# Fitting a minibinder to a Maribacter HMA domain

How can a small protein cover a surface where opposite charges lie beside nonpolar groups? Covering nonpolar groups releases water favorably, but covering a charge is costly unless a partner replaces that water. This is the problem posed by an HMA domain-containing protein from an unclassified Maribacter. All structures and binding effects here are predicted by computation, not measured.

Target sequence: MSNSILRQDVVEKNTSIEHNQRTSTAIVGIDGMACQEGCADKIGLNLQNTPGVIAAEVSYEKKEALVKFNPEVVSIAELESVITSTKVKTYVYSINSITIKE

Starting binder, 73 residues: PPSYSEEEEDAIIDILLRKLRRYERRYGRRLPGLDRREARRYFRAYVAQGKPVDDEDDIDFFVGYVVENYLRS

A model of the two together, with the target as the first chain:
């Protein structure tokens, strides 16, 4: 018994172009921050404004950044550069560890 | 050490208290008992160390100072 005479094939309409939404997560240990508001939040803002970064949170308490990103748009080296090139007054930041999670 | 008029001090304290409300929402933590008198004491202690509060970056460092010293007191 056929239930659909006017069946439309809508599968292709919902098949988005494989927009590669691959995401990776980097946990980056950071030295040189003096507080959350003056240092960590500024690094976070720069990361959040980087094309390919989906989300970024920098914690002074944990001394680390948690960054979700699209690895086809932005590389680990670029993320490192955003962090190390951030300058606030005389503060300069450096990286002591990187852990990547897929 | 930098010096500020009462009007400048009050303006900076207004900004501090506004940013601390944002901090409370962001981290789910309360800063009970921090009123304008307490904020002024922190401001004066901060400036007495020779630290300026002349631009937005300076203000953010001042906010960080208050958070660290208030939360740890």
């Amino acid at each position: 018994m056929s239930n659909s005479i006017l069946r439309q094939d809508v599968v292709e309409k919902n098949t988005s172009i494989e927009h590669n939404q691959r995401t990776s997560t980097a946990i980056v240990g950071i030295d040189g921050m003096a507080c959350q508001e003056g240092c960590a939040d500024k690094i976070g803002l720069n990361l959040q404004n980087t094309p390919g970064v989906i989300a970024a949170e920098v914690s002074y308490e944990k001394k680390e950044a948690l960054v979700k990103f699209n690895p086809e748009v932005v590389s680990i080296a670029e993320l490192e550069s955003v962090i190390t090139s951030t300058k606030v007054k005389t503060y300069v930041y450096s990286i002591n560890s990187i852990t990547i999670k897929e | 050490p930098p010096s500020y008029s009462e009007e400048e001090e009050d303006a900076i304290i207004d900004i501090l208290l506004r940013k601390l409300r944002r901090y409370e929402r962001r981290y789910g933590r309360r800063l009970p008992g921090l009123d304008r008198r307490e904020a002024r004491r922190y401001f004066r202690a901060y400036v007495a160390q020779g630290k300026p509060v002349d631009d937005e970056d300076d203000i953010d460092f001042f906010v960080g100072y208050v958070v660290e010293n208030y939360l740890r007191s």

Binder helix 1 faces target Q36, E37 and D41. Helix 3 offers acids to target K42 and K89, and sets F61 against target C35, G38, C39, V88 and Y91. Each trial modifies the parent sequence, the best binder so far, and is compared with it. Only improvements are carried forward.

## The nonpolar patch and its rim

Trial 1, Y27->K/F61->Y/E68->T, underperforms badly in silico. It removes Y27's hydrogen bond to target Q36, alters a light contact with target Y60, and brings a hydroxyl to the nonpolar patch. Burying that hydroxyl may be costly, but no reliable pose emerges to separate these effects.

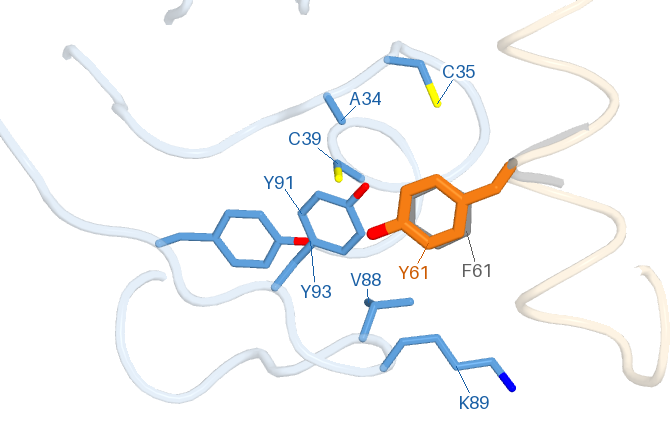
F61->Y on the parent's pose near target C35, C39, V88 and Y91, with the old side chain gray, the new orange and the target blue. These views use one predicted model apiece and draw its polar contacts as dashes; the discussion ignores those that don't recur across predictions.

In trial 2, V67->D is predicted to destabilize the complex severely. Valine only grazes target E37, so an acid here plausibly introduces repulsion. The variant's placement is uncertain.

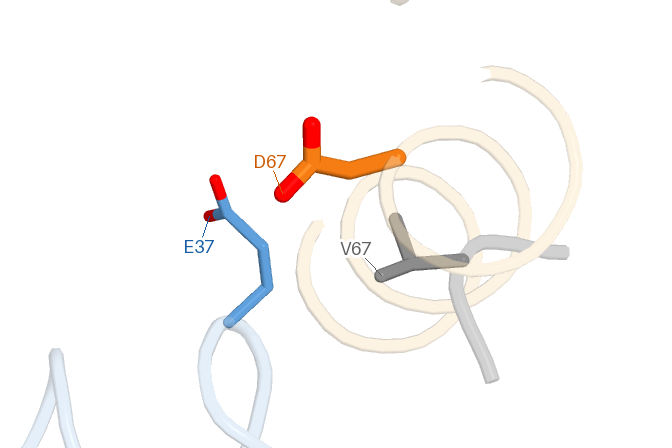
V67->D beside target E37.

Y27->V, trial 3, performs about as well as its parent in silico and is not kept. Valine loses the hydrogen bond and packing with target Q36, suggesting that both are dispensable in this parent.

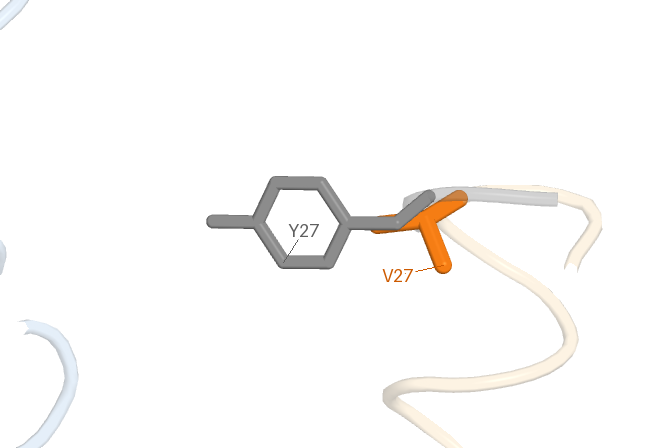
Y27->V with the parent laid onto the new pose and no target residue near enough to draw.

Trial 4 combines G64->H/V67->A/E68->D and falls far behind in silico. The original residues lightly touch target C35, E37 and Y60. Histidine may not fit where glycine approaches the target, though no dependable pose confirms this.

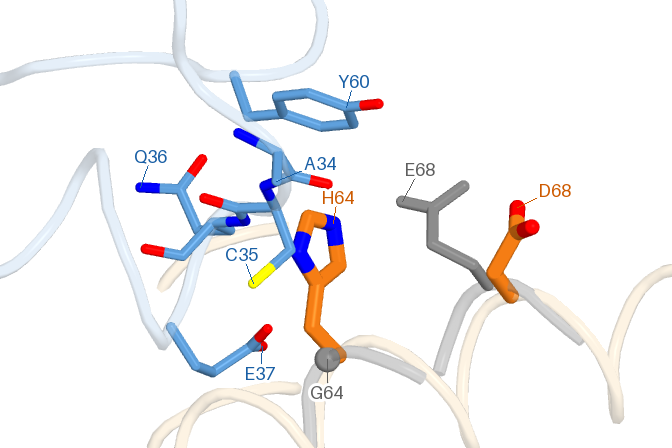
G64->H/E68->D on the parent's pose near target C35, E37 and Y60.

## The charged contacts

With R26->H/D58->E/D60->H, trial 5 brings a large predicted destabilization and no convincing pose. The original residues form salt bridges with target D41, K89 and K42, respectively. Histidine, usually neutral, is probably a poor replacement in two of those pairs.

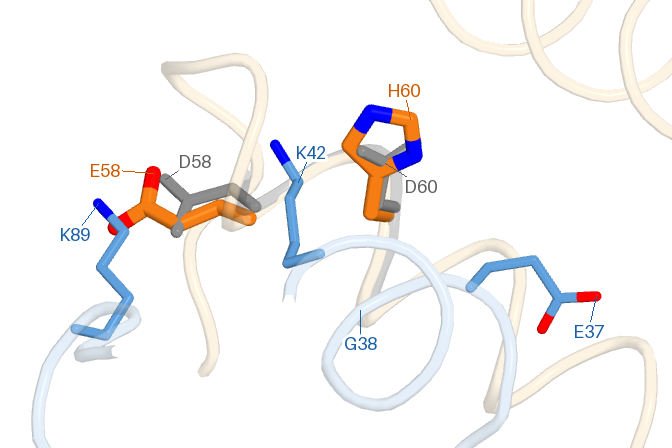
D60->H/D58->E on the parent's pose near target K42 and K89.

Trial 6, D55->N/D57->E/F61->Y, also underperforms heavily in silico. It neutralizes a loop partner of target K89, lengthens a partner of target K42, and again adds a hydroxyl at the patch. With the docking unresolved, any could be responsible.

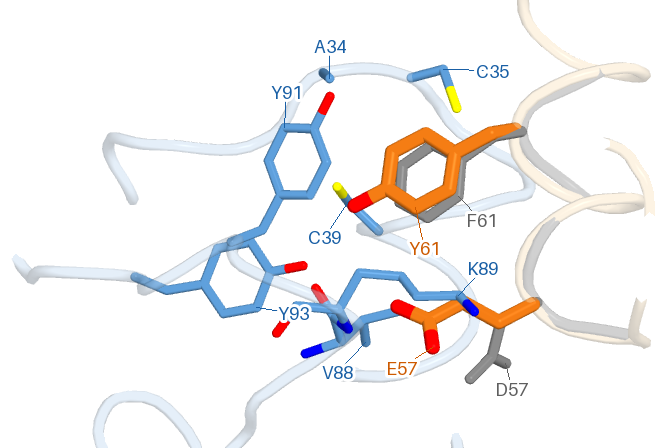
F61->Y/D57->E on the parent's pose near target C39, V88, K89 and Y91.

A45->E/D54->E/D60->N is predicted to destabilize the complex in trial 7. Only D60 has a steady target contact in the parent, its salt bridge to K42. Losing that charge might matter, but the pose is uncertain and two other residues change too.

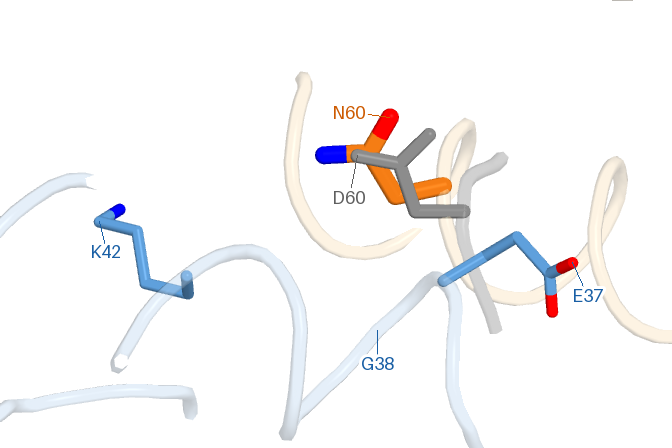
D60->N near target E37, G38 and K42.

## Around target E37 and G38

Trial 8 makes Y23->V, which greatly outperforms the parent in silico. Tyrosine packs against target E37, whereas valine just brushes it, and binder R26 gains a salt bridge to that glutamate. Removing the ring plausibly lets the charges meet. This variant becomes the parent sequence.

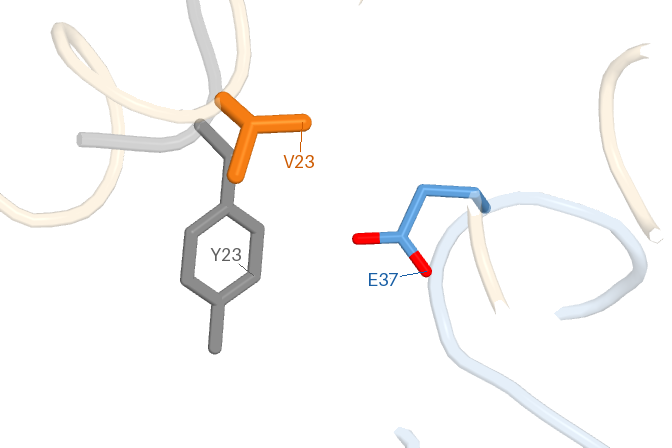
Y23->V beside target E37.

Trial 9, G50->L/D60->N/F61->M, is predicted to stabilize the complex, and all three are kept. N60 trades the salt bridge with target K42 for a backbone-to-backbone hydrogen bond with target G38. Flexible methionine covers the same five residues as phenylalanine, while L50 has no steady target contact.

Binder D57 shifts its packing from target K89 to K42, and D58 and E68 gain packing on target K89 and C35. The interface seems to settle differently, with no single substitution demonstrably responsible. D60->N also appears in trial 7, so its effect cannot be read from either combination alone.

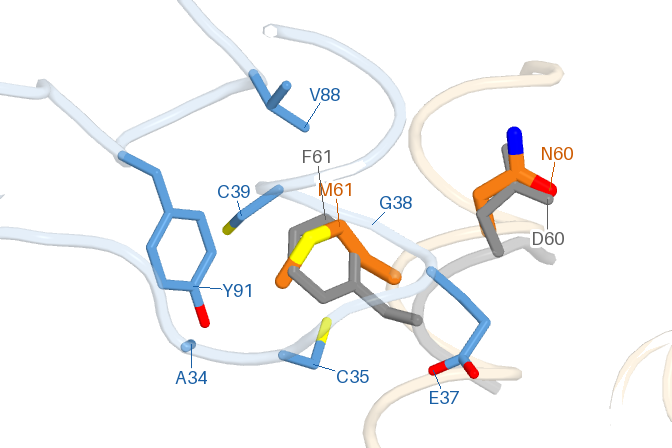
F61->M/D60->N near target C35, G38, C39, V88 and Y91.

## Along helices 1 and 3

A steep predicted loss of stability follows D55->L/D57->S/E68->D in trial 10. D55 has no steady contact by now, but serine cannot replace D57's salt bridge with target K42, and a shorter residue 68 may miss target C35 and Y60. No trustworthy pose results.

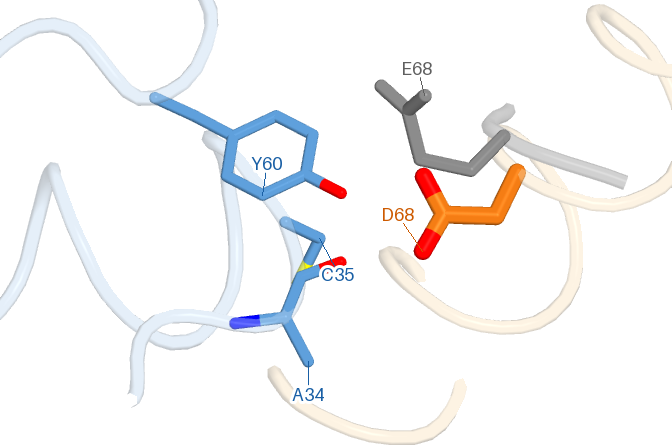
E68->D on the parent's pose near target A34, C35 and Y60.

Trial 11, D58->E/N60->D/V67->I, underperforms sharply in silico. E58 preserves the bridge to target K89, but D60 lacks the hydrogen bond to target G38 and regains no salt bridge. Target E37 gains packing from I67 and a hydrogen bond from Y27 while losing packing from V23. An unpaired D60 near that acid may outweigh the new contacts.

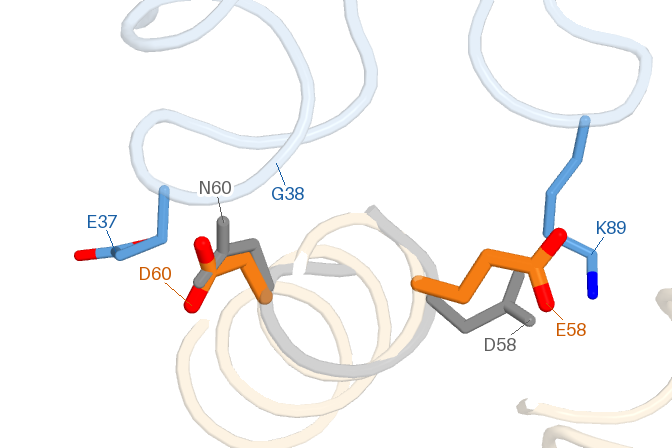
D58->E/N60->D near target E37, G38 and K89.

In trial 12, V23->A/R26->Y/V67->F is predicted to be strongly destabilizing. Tyrosine cannot reproduce R26's salt bridges to target E37 and D41, and both flanking contacts with E37 change size. Lost charge pairing is a likely contributor, though the binding geometry is undetermined.

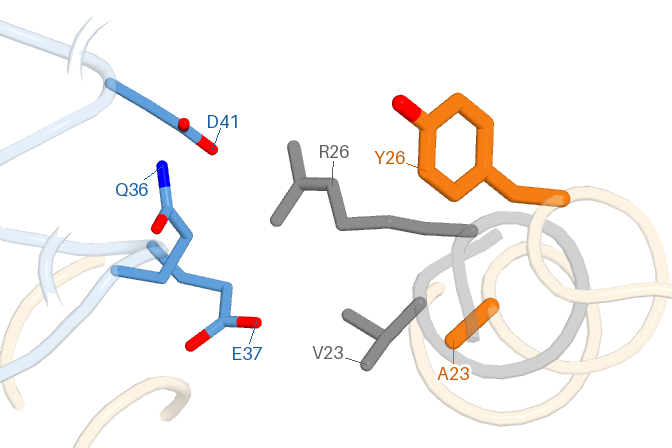
R26->Y/V23->A on the parent's pose near target Q36, E37 and D41.

V23->R/D57->E/E68->V leaves trial 13 far below the parent in silico, without a credible pose. Arginine might seem suited to target E37, but could crowd R26. The partner of target K42 also lengthens, and the contacts with target C35 and Y60 are disturbed.

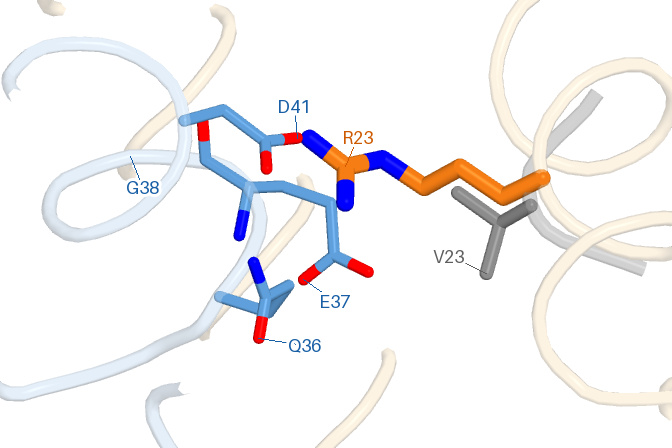
V23->R on the parent's pose near target Q36, E37 and D41.

Trial 14 tests V23->Y/M61->F/V67->I, and the predicted destabilization is large. Two starting rings return, beside target E37 and on the nonpolar patch. No pose is well supported, but trial 8 makes the tyrosine a reasonable suspect.

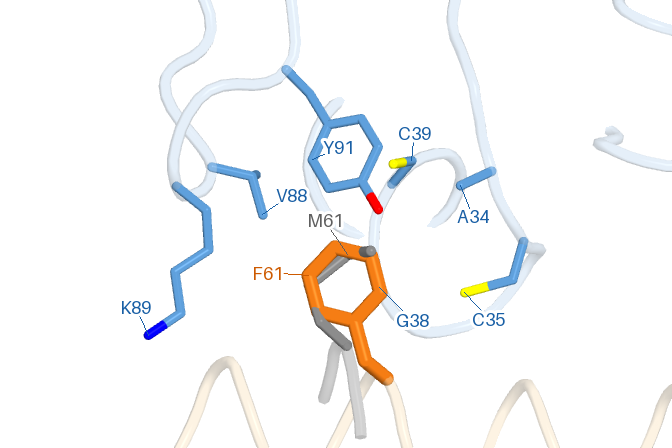
M61->F near target C35, C39, V88 and Y91.

For K51->W/D57->Y/M61->W, trial 15, the result is severe underperformance in silico. Rings replace a loop residue grazing target Y91, the acid paired with target K42, and the methionine on the patch. Crowding and lost charge could explain why no clear pose appears.

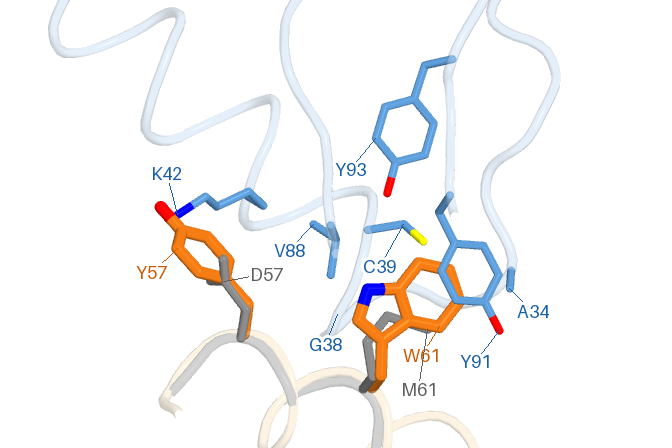
M61->W/D57->Y on the parent's pose near target C39, K42, V88 and Y91.

Trial 16, R26->L/D57->E/N60->S, is predicted to destabilize the complex greatly. L26 loses contact with the target, including both salt bridges. E57 leaves target K42 to pack on V88 and K89, and S60 lacks the hydrogen bond to target G38. Binder V63 and R72 also lose contacts. Keeping a charge, as E57 does, need not keep its pairing.

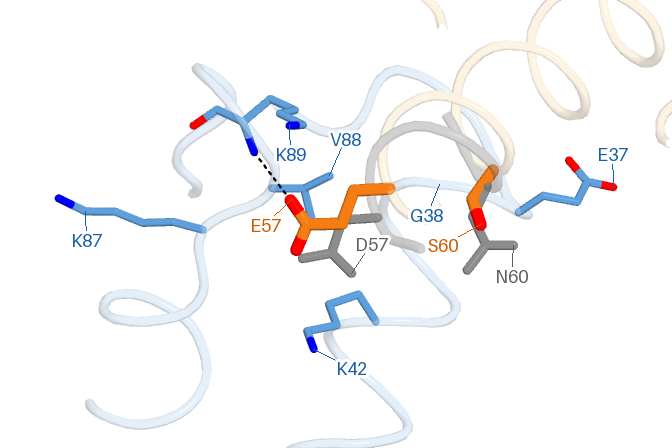
D57->E/N60->S near target G38, K42, V88 and K89.

Y27->H underperforms in silico in trial 17. Tyrosine only skims target Q36 and E37, and histidine has no steady contact. Farther away, D57 and E68 lose packing on target K42 and C35. Since valine is tolerated in trial 3, on a different parent, local contacts alone do not explain this.

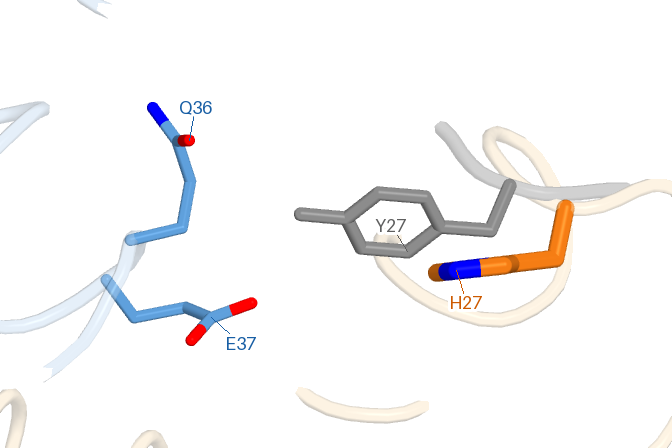
Y27->H near target Q36 and E37.

## Helix 2 and the adjoining loop

Trial 18, R21->K/K51->G/D54->E, outperforms its parent in silico and replaces it. Positions 21 and 54 make no steady target contact, while residue 51 goes from grazing target Y91 to grazing K89. Binder Y46 now packs on target K89, and L50 forms a backbone hydrogen bond to K89 and packs on Y91. M61 loses target C35, and R72 loses a salt bridge to target E61.

Glycine may let helix 2 approach by freeing the loop and removing a positive charge near target K89, although it is not tested alone.

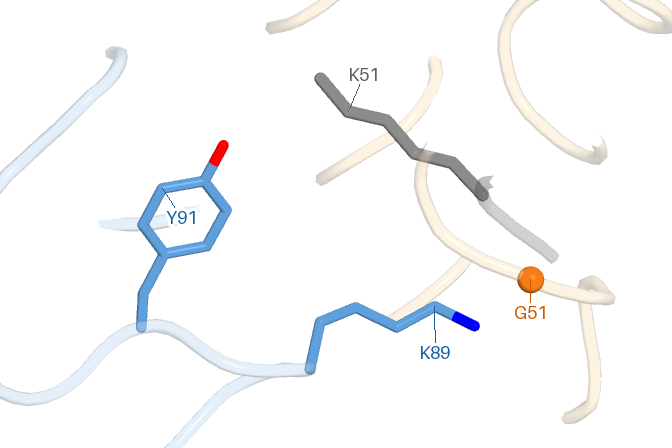
K51->G beside target K89 and Y91.

With Y27->P/L50->Y/D58->N, trial 19 is predicted to destabilize the complex drastically, leaving its pose uncertain. Proline can disrupt helix 1, tyrosine may not fit leucine's place on target Y91, and asparagine forfeits the salt bridge with target K89.

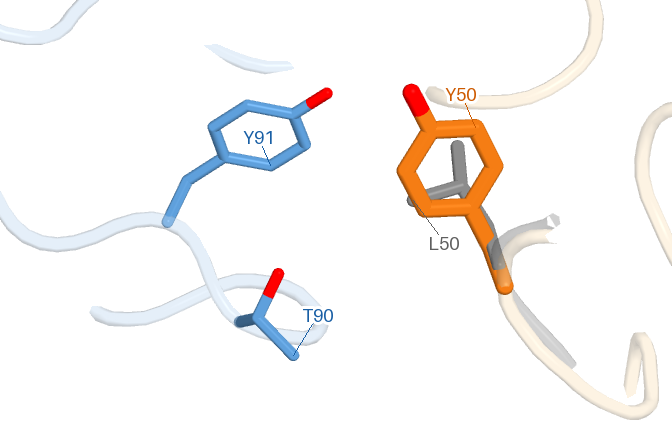
L50->Y on the parent's pose near target T90 and Y91.

## What this target wants

The best design comes from trial 18 and carries R21->K/Y23->V/G50->L/K51->G/D54->E/D60->N/F61->M. It far outperforms the starting binder in silico, with a confidently predicted interface.

Final sequence: PPSYSEEEEDAIIDILLRKLKRVERRYGRRLPGLDRREARRYFRAYVAQLGPVEDEDDINMFVGYVVENYLRS

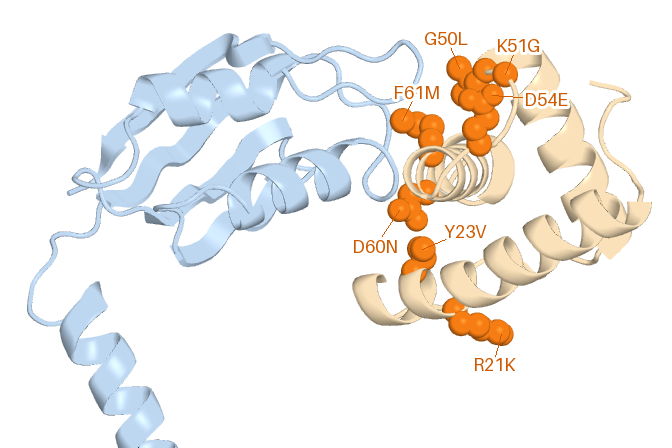
The final complex, with the target pale blue, the binder pale orange and side chains that differ from the start as orange spheres.

The predictions favor a nonpolar center bordered by matched charges. Binder M61 covers target G38, C39, V88 and Y91. R26 pairs with target E37 and D41, while the short acids D57 and D58 pair with target K42 and K89. The best-isolated preference is valine over tyrosine at position 23, beside target E37.

Around these, the models favor neutral N60 with its backbone bonded to target G38, V63 against target E37, and E68 reaching target C35 and Y60 despite the nearby like charge of E37. With glycine at 51, binder Y46, L50 and P52 engage target K89 through packing or backbone hydrogen bonds, and leucine also covers target Y91.

The predictions argue against an acid at 67 and histidine at 27. More tentatively, because the evidence comes from combined substitutions, they disfavor tyrosine or tryptophan at 61 and replacing the charged residues at 26, 57 and 58.